# Substitutions in a minibinder against PTS lactose/cellobiose transporter subunit IIA

The target was PTS lactose/cellobiose transporter subunit IIA from Enterococcus avium.

Target sequence: MRKQMEAIQAAKAGNMGQADSKIHDAEQAIVEAHHSQTDMLTKEAQGEKTEITLLTVHSQDHLMTSIAFCDLAKEVIGLYDYLQRS

Starting binder sequence: SEQEEIYRGQTEVLELIIEVAERVAPDEPAGKRVIRRSQELARRLRRLVASGDEASPAANAAINAEWRRLNPAAIPLIRRFLRENGA

A model of the two together, with the target as the first chain:
Amino acid sequence: MRKQMEAIQAAKAGNMGQADSKIHDAEQAIVEAHHSQTDMLTKEAQGEKTEITLLTVHSQDHLMTSIAFCDLAKEVIGLYDYLQRS
Amino acid sequence: SEQEEIYRGQTEVLELIIEVAERVAPDEPAGKRVIRRSQELARRLRRLVASGDEASPAANAAINAEWRRLNPAAIPLIRRFLRENGA
Repeated sequence: MRKQMEAIQAAKAGNMGQADSKIHDAEQAIVEAHHSQTDMLTKEAQGEKTEITLLTVHSQDHLMTSIAFCDLAKEVIGLYDYLQRS
Repeated sequence: SEQEEIYRGQTEVLELIIEVAERVAPDEPAGKRVIRRSQELARRLRRLVASGDEASPAANAAINAEWRRLNPAAIPLIRRFLRENGA
């Protein structure tokens, strides 16, 4: 969630290009995290024992929250853009 | 701390969501629900910032779950506001 908050703060400061860049970075990080989880599931299906722990469950929750918050952050950036033009 | 600044940022976003919902849907059940949920989450975050304590893993998971519920409800209201008032 840190990247999305940084993007929102950039928009609040009037830096819309920086806000968009930080959202792009956050989306890229989500893609990379999704690949890591897919790799972990593939290894378990192949019979490798992986450490499925509270850390793994927390990573899944963090990923799902990050996906949803990116969508909200884009709308909030638009809201700051509107407020600064009004 | 970095975590406190994140909580403050989240609180500011919730305050914006409340203003938007009050403007575009104050009498609609969807708008009232967003206002109530946003107010409750903002109060929780303000308590964490005021205490200086880091939230436990369970408390952070609960905060994240509230955001997951709030996001799909808040997005349409912000979009409606921008359609009616912006470009």

All structures were computed, and every binding effect is a prediction drawn from them, not a measurement.

## L16A and L82F

In the starting binder, the first incumbent, Leu16 in helix 1 lay against target Leu79 and Tyr80, and Leu82 in helix 3 against target Gly78, Leu79 and Tyr82. Put simply, L16A with L82F was predicted to make the binder stick far less tightly, and the incumbent stayed. The variant could not be placed reliably on the target, so no contacts explained the result. Alanine may have removed needed hydrophobic bulk, or phenylalanine may have fitted poorly.

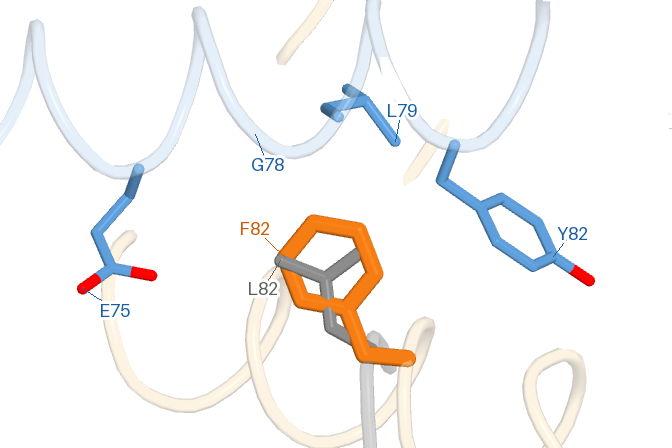
L82F, with the old side chain in gray, the new one in orange, and target Glu75, Gly78, Leu79 and Tyr82 in blue. Only one of the repeated predictions is pictured each time, with dashes for its possible hydrogen bonds; a bond that most other predictions lack is treated as absent in the text.

## Q10L, R68F and R79K

Binder Gln10 in helix 1 touched target Met1. In helix 3, Arg68 met target Met64 and hydrogen-bonded to Thr65, while Arg79 formed a salt bridge with target Glu75. Carrying Q10L, R68F and R79K, the variant was predicted to bind about as well as the incumbent, which was retained.

Leu10 added target Met5 and Phe69, Phe68 traded the hydrogen bond for contact with target Ala68, and Lys79 kept the salt bridge. Binder Ile17 and Asn64 lost contacts, so gains and losses may have cancelled.

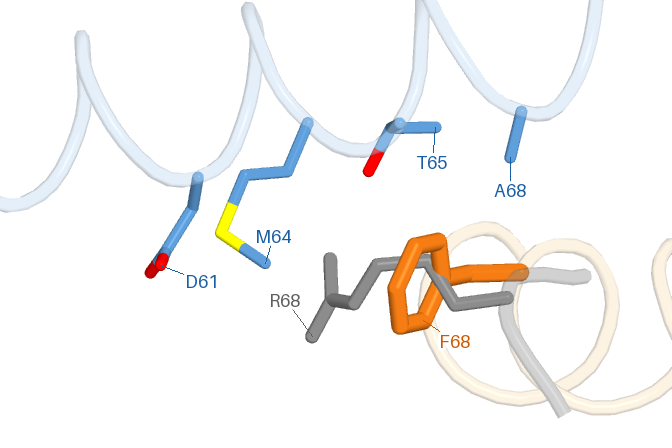
R68F beside target Asp61, Met64, Thr65 and Ala68.

## N64H

Binder Asn64 in helix 3 rested on target Thr65. With N64H introduced, the predicted affinity held roughly steady, and the substitution was not adopted. Histidine rested on the same threonine, apparently one polar side chain standing in for another.

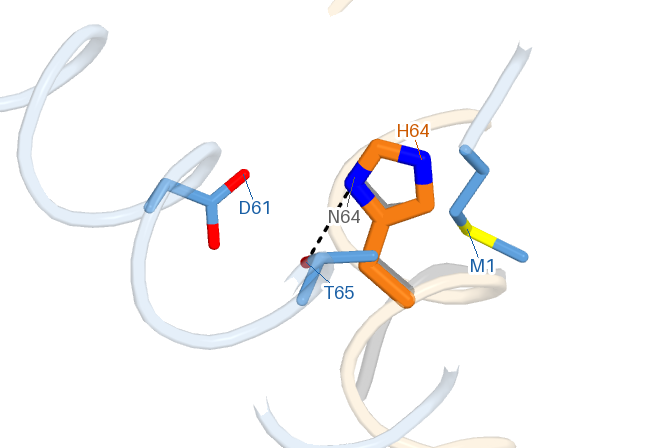
N64H beside target Met1, Asp61 and Thr65.

## A61R, N64H and A74L

Along binder helix 3, Ala61 had no stable target contact, Asn64 touched target Thr65, and Ala74 only grazed target Leu72. Together, A61R, N64H and A74L were predicted to make the binder stick more tightly, and this variant became the incumbent.

Leu74 packed against target Leu72, which binder Ile17 no longer touched. His64 added target Met1 and binder Gln10 reached target Met5, while Arg61 found no steady partner. Since N64H alone had changed little, the larger hydrophobic side chain at position 74 was a plausible contributor, though it was not tested separately.

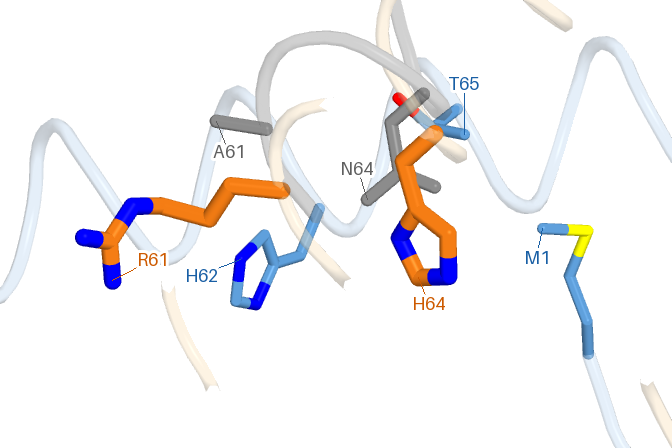
N64H and A61R with target Met1, His62 and Thr65.

## L16F and H64R

Binder Leu16 contacted target Leu79 and Tyr80, and binder His64 contacted target Met1 and Thr65. Carrying L16F and H64R, the variant was modelled as a much weaker binder than the incumbent and was dropped.

Phe16 added target Leu83, while Arg64 left Met1 and gained a salt bridge to target Asp61 and a hydrogen bond to His62. These seemingly favorable contacts did not explain the decline.

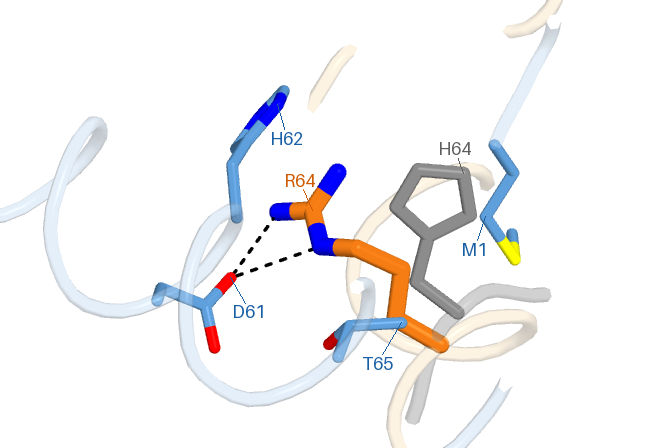
H64R with target Met1, Asp61, His62 and Thr65.

## E2R and I75D

Binder Glu2 in helix 1 formed a salt bridge with target Arg2, and Ile75 in helix 3 lay across target Asp71, Leu72 and Glu75. With E2R and I75D introduced, the computed affinity fell sharply, and neither was kept.

The new arginine sat near the target's own Arg2. Asp75 touched only the acidic target Glu75, and binder Asn71 lost its hydrogen bond to the target backbone. Like-charge repulsion at both sites and lost packing probably contributed, in unknown proportions.

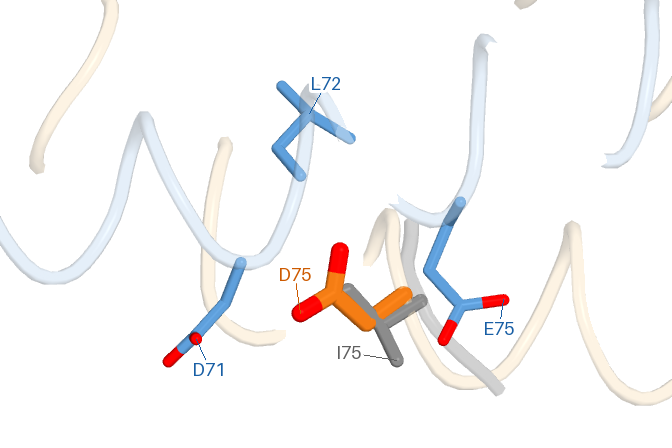
I75D facing target Asp71, Leu72 and Glu75.

## N71H

Binder Asn71 in helix 3 touched target Ala68 and Leu72 and hydrogen-bonded to the Ala68 backbone. In short, N71H was predicted to leave the binder sticking much as before, and the incumbent stood. Histidine lost the Leu72 contact but preserved the hydrogen bond, which may have been enough.

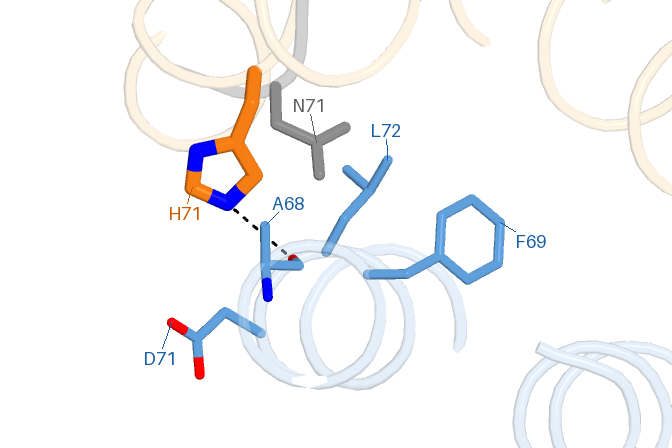
N71H near target Ala68, Phe69, Asp71 and Leu72.

## R23M and W67F

Binder Arg23 in helix 1 had no lasting target contact, whereas Trp67 in helix 3 lay against target Phe69 and Leu72. Carrying R23M and W67F, the variant was predicted to be a stronger binder than the incumbent and replaced it.

The binder shifted on the target. Met23 reached target Leu79, Tyr80 and Leu83, and Phe67 sat on target Met1 and Thr65. Binder Val13 gained target Met5 and Phe69, while the salt bridge from binder Glu2 disappeared. Broader hydrophobic packing along helix 1 likely helped, but neither substitution could be credited alone.

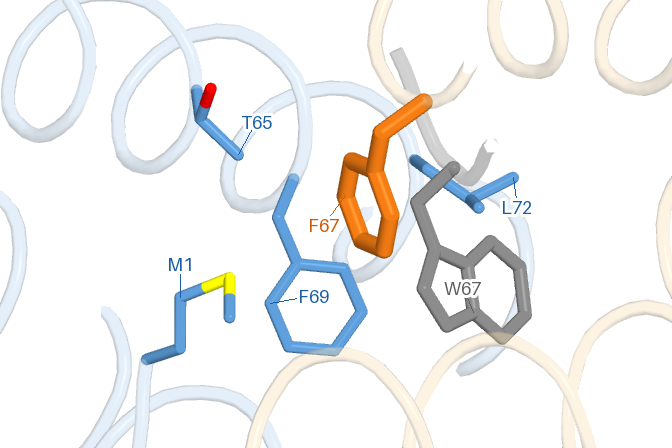
W67F with target Met1, Thr65, Phe69 and Leu72.

## V13Q, P57E and L82F

Binder Val13 in helix 1 sat among target Met1, Met5 and Phe69. In helix 3, Pro57 grazed target Leu54, and Leu82 touched target Leu79 and Tyr82. With V13Q, P57E and L82F introduced, the predicted affinity fell steeply, and the variant was discarded.

Gln13 and Glu57 kept the same neighbors, and Phe82 added target Gly78, but binder Arg68 lost its hydrogen bonds to the target. Placing a polar amide in a hydrophobic patch may have been costly, as may the bulk of Phe82.

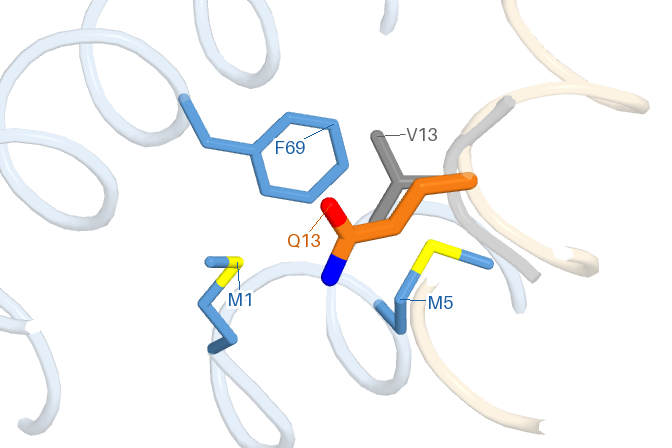
V13Q among target Met1, Met5 and Phe69.

## P72V

Binder Pro72 lay within helix 3 and made no stable contact with the target. Put simply, P72V made the modelled binder stick more tightly, and it was carried forward.

Val72 had no steady target contact either, but binder His64 gained packing against target Thr65 and Arg68 against target Ala68, while some other contacts lapsed. Proline cannot donate a helical backbone hydrogen bond, so its removal may have helped indirectly by making the helix more regular.

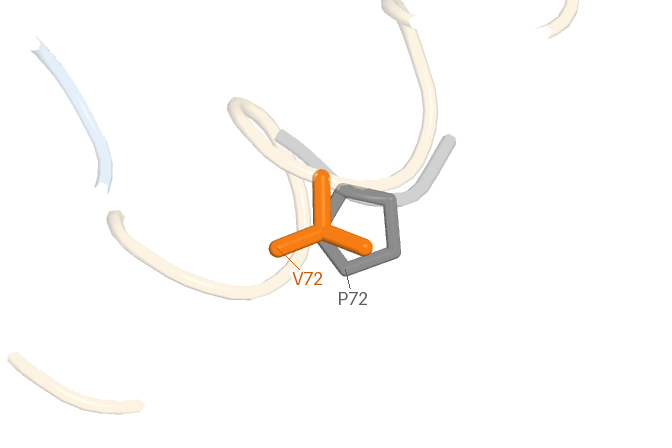
P72V, with no target residue near enough to be drawn.

## L16Y and L82I

Binder Leu16 now lay against target Ile8 and Phe69, and Leu82 remained on target Leu79 and Tyr82. Carrying L16Y and L82I, the variant was expected to bind far more weakly than the incumbent and was not kept.

Tyr16 retained Ile8 and hydrogen-bonded to target Gln9 but lost Phe69, while Ile82 kept leucine's partners. Leucine's shape may have mattered at either site, although neither position was ever changed alone.

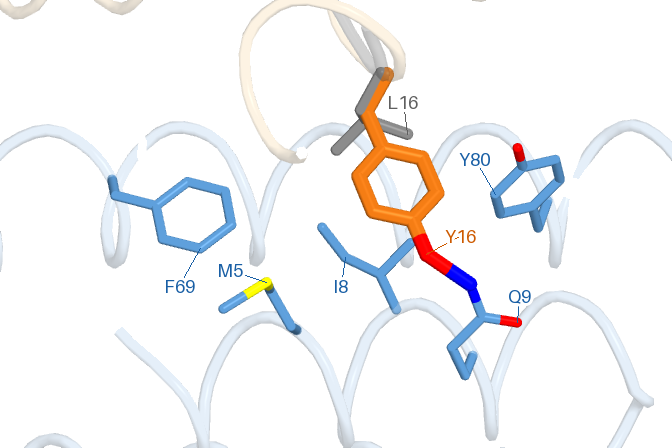
L16Y with target Met5, Ile8, Gln9, Phe69 and Tyr80.

## E19D, R68E and N71Y

Binder Glu19 in helix 1 formed a salt bridge with target Lys12. Arg68 touched target Met64 and Ala68 and hydrogen-bonded to Thr65, and Asn71 touched target Ala68 and Leu72. With E19D, R68E and N71Y introduced, the computed affinity fell, and the incumbent remained.

The shorter Asp19 lost the salt bridge, Glu68 scarcely reached the target, and binder Arg61 lost a salt bridge it had by then formed with target Asp61. Tyr71 added target Thr65 and Phe69, apparently too little to compensate.

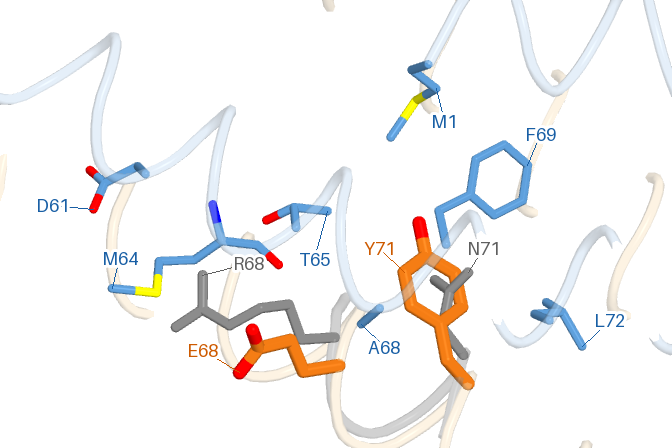
N71Y and R68E with target residues including Asp61, Met64, Thr65, Ala68, Phe69 and Leu72.

## F67M

Binder Phe67 rested on target Met1 and Thr65. In the prediction, F67M left the binder sticking about as tightly as before, and phenylalanine was retained. Met67 only brushed Thr65, suggesting that an aromatic ring here was dispensable in this pose.

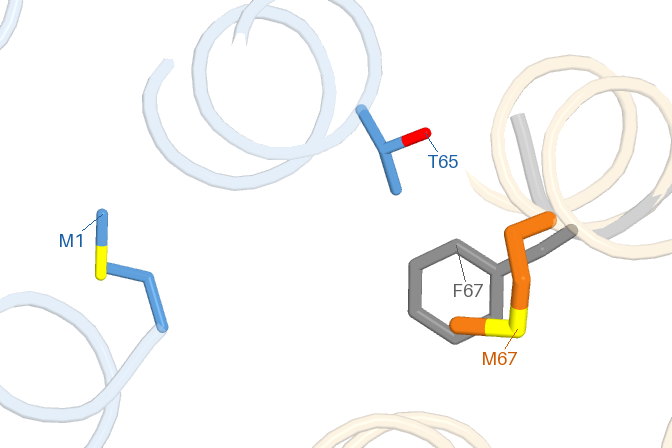
F67M beside target Met1 and Thr65.

## I75R

Binder Ile75 still spanned target Asp71, Leu72 and Glu75. Carrying I75R, the variant was predicted to bind much like the incumbent and did not displace it. Arg75 kept those contacts and formed salt bridges with both acidic residues. The cost of stripping water from the charges may have offset their attraction.

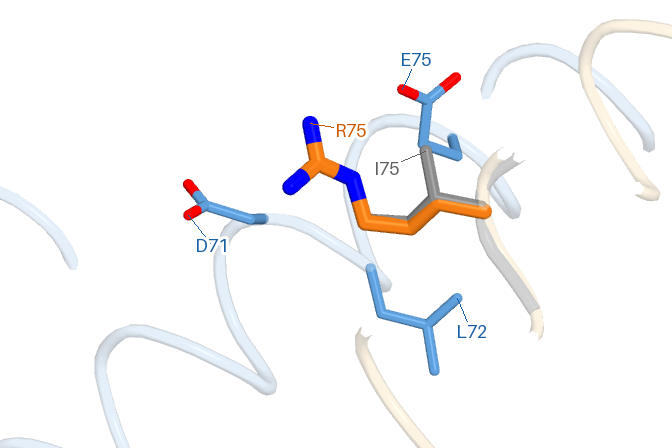
I75R facing target Asp71, Leu72 and Glu75.

## P57Q and N85I

At opposite ends of binder helix 3, Pro57 had no stable target contact, and Asn85 lay against target Tyr82 with a backbone hydrogen bond to it. With P57Q and N85I introduced, the predicted affinity barely moved, and neither was adopted. Gln57 only grazed target Leu54 and Val57, and Ile85 preserved both interactions with Tyr82, which probably explained the similar result.

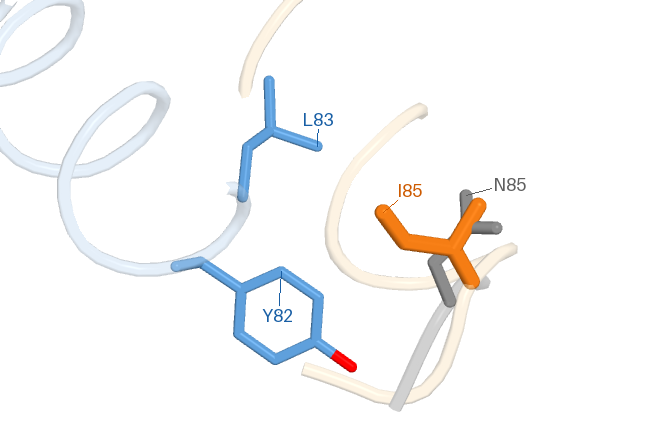
N85I next to target Tyr82 and Leu83.

## V24F and N85Y

Binder Val24 in helix 1 touched target Leu79, and binder Asn85 lay against target Tyr82. Put simply, V24F with N85Y was predicted to make the binder stick less tightly, and the incumbent was kept.

Phe24 gained no new partner, and Tyr85 kept the backbone hydrogen bond but lost its packing. Binder Met23 and Ala87 also lost target Leu83 and Tyr82, respectively, so one or both rings may have crowded this end of the interface.

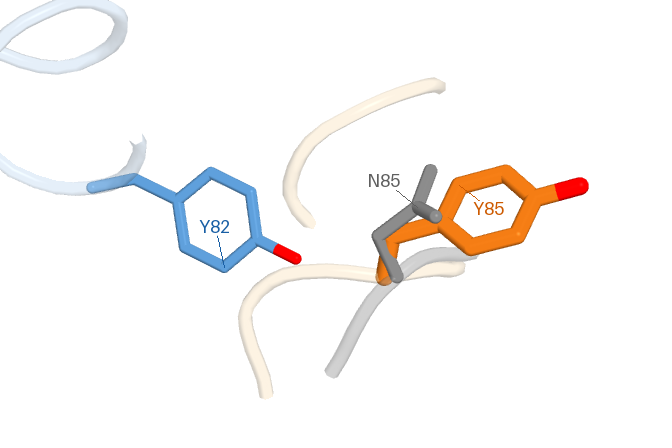
N85Y next to target Tyr82.

## The design carrying R23M, A61R, N64H, W67F, P72V and A74L

The last incumbent was the best design overall. It was predicted to bind far better than the starting binder, and its interface was modelled with confidence.

Final sequence: SEQEEIYRGQTEVLELIIEVAEMVAPDEPAGKRVIRRSQELARRLRRLVASGDEASPAANRAIHAEFRRLNVALIPLIRRFLRENGA

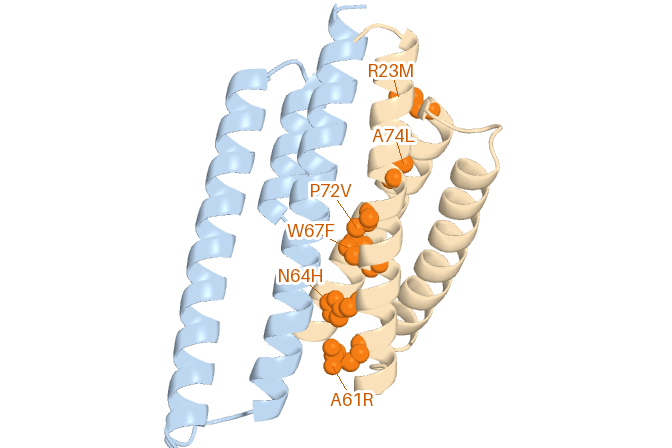
The final complex, with the target in pale blue, the binder in pale orange and side chains that differ from the start as orange spheres.

The predictions favored a binder presenting mostly medium-sized hydrophobic side chains from helices 1 and 3. On helix 1, Val13 and Leu16 covered the patch around target Phe69, and Met23 reached target Leu79 and Leu83. On helix 3, Leu74 and Ile75 covered target Leu72, while Phe81 and Leu82 covered target Leu79 and Tyr82. Complementary polar groups flanked this core: binder Glu19, Arg61 and Arg79 paired with target Lys12, Asp61 and Glu75, respectively, and binder His64 and Arg68 hydrogen-bonded to target Thr65. Valine was favored over proline at binder position 72, and methionine at 67, histidine at 71 and arginine at 75 were tolerated.

The predictions disfavored variants that replaced binder Leu16 or Leu82, made position 13 polar, shortened Glu19, put acids at 68 or 75, or added aromatic rings at 24 and 85. These cautions all came from combined substitutions, so the share of each remained uncertain.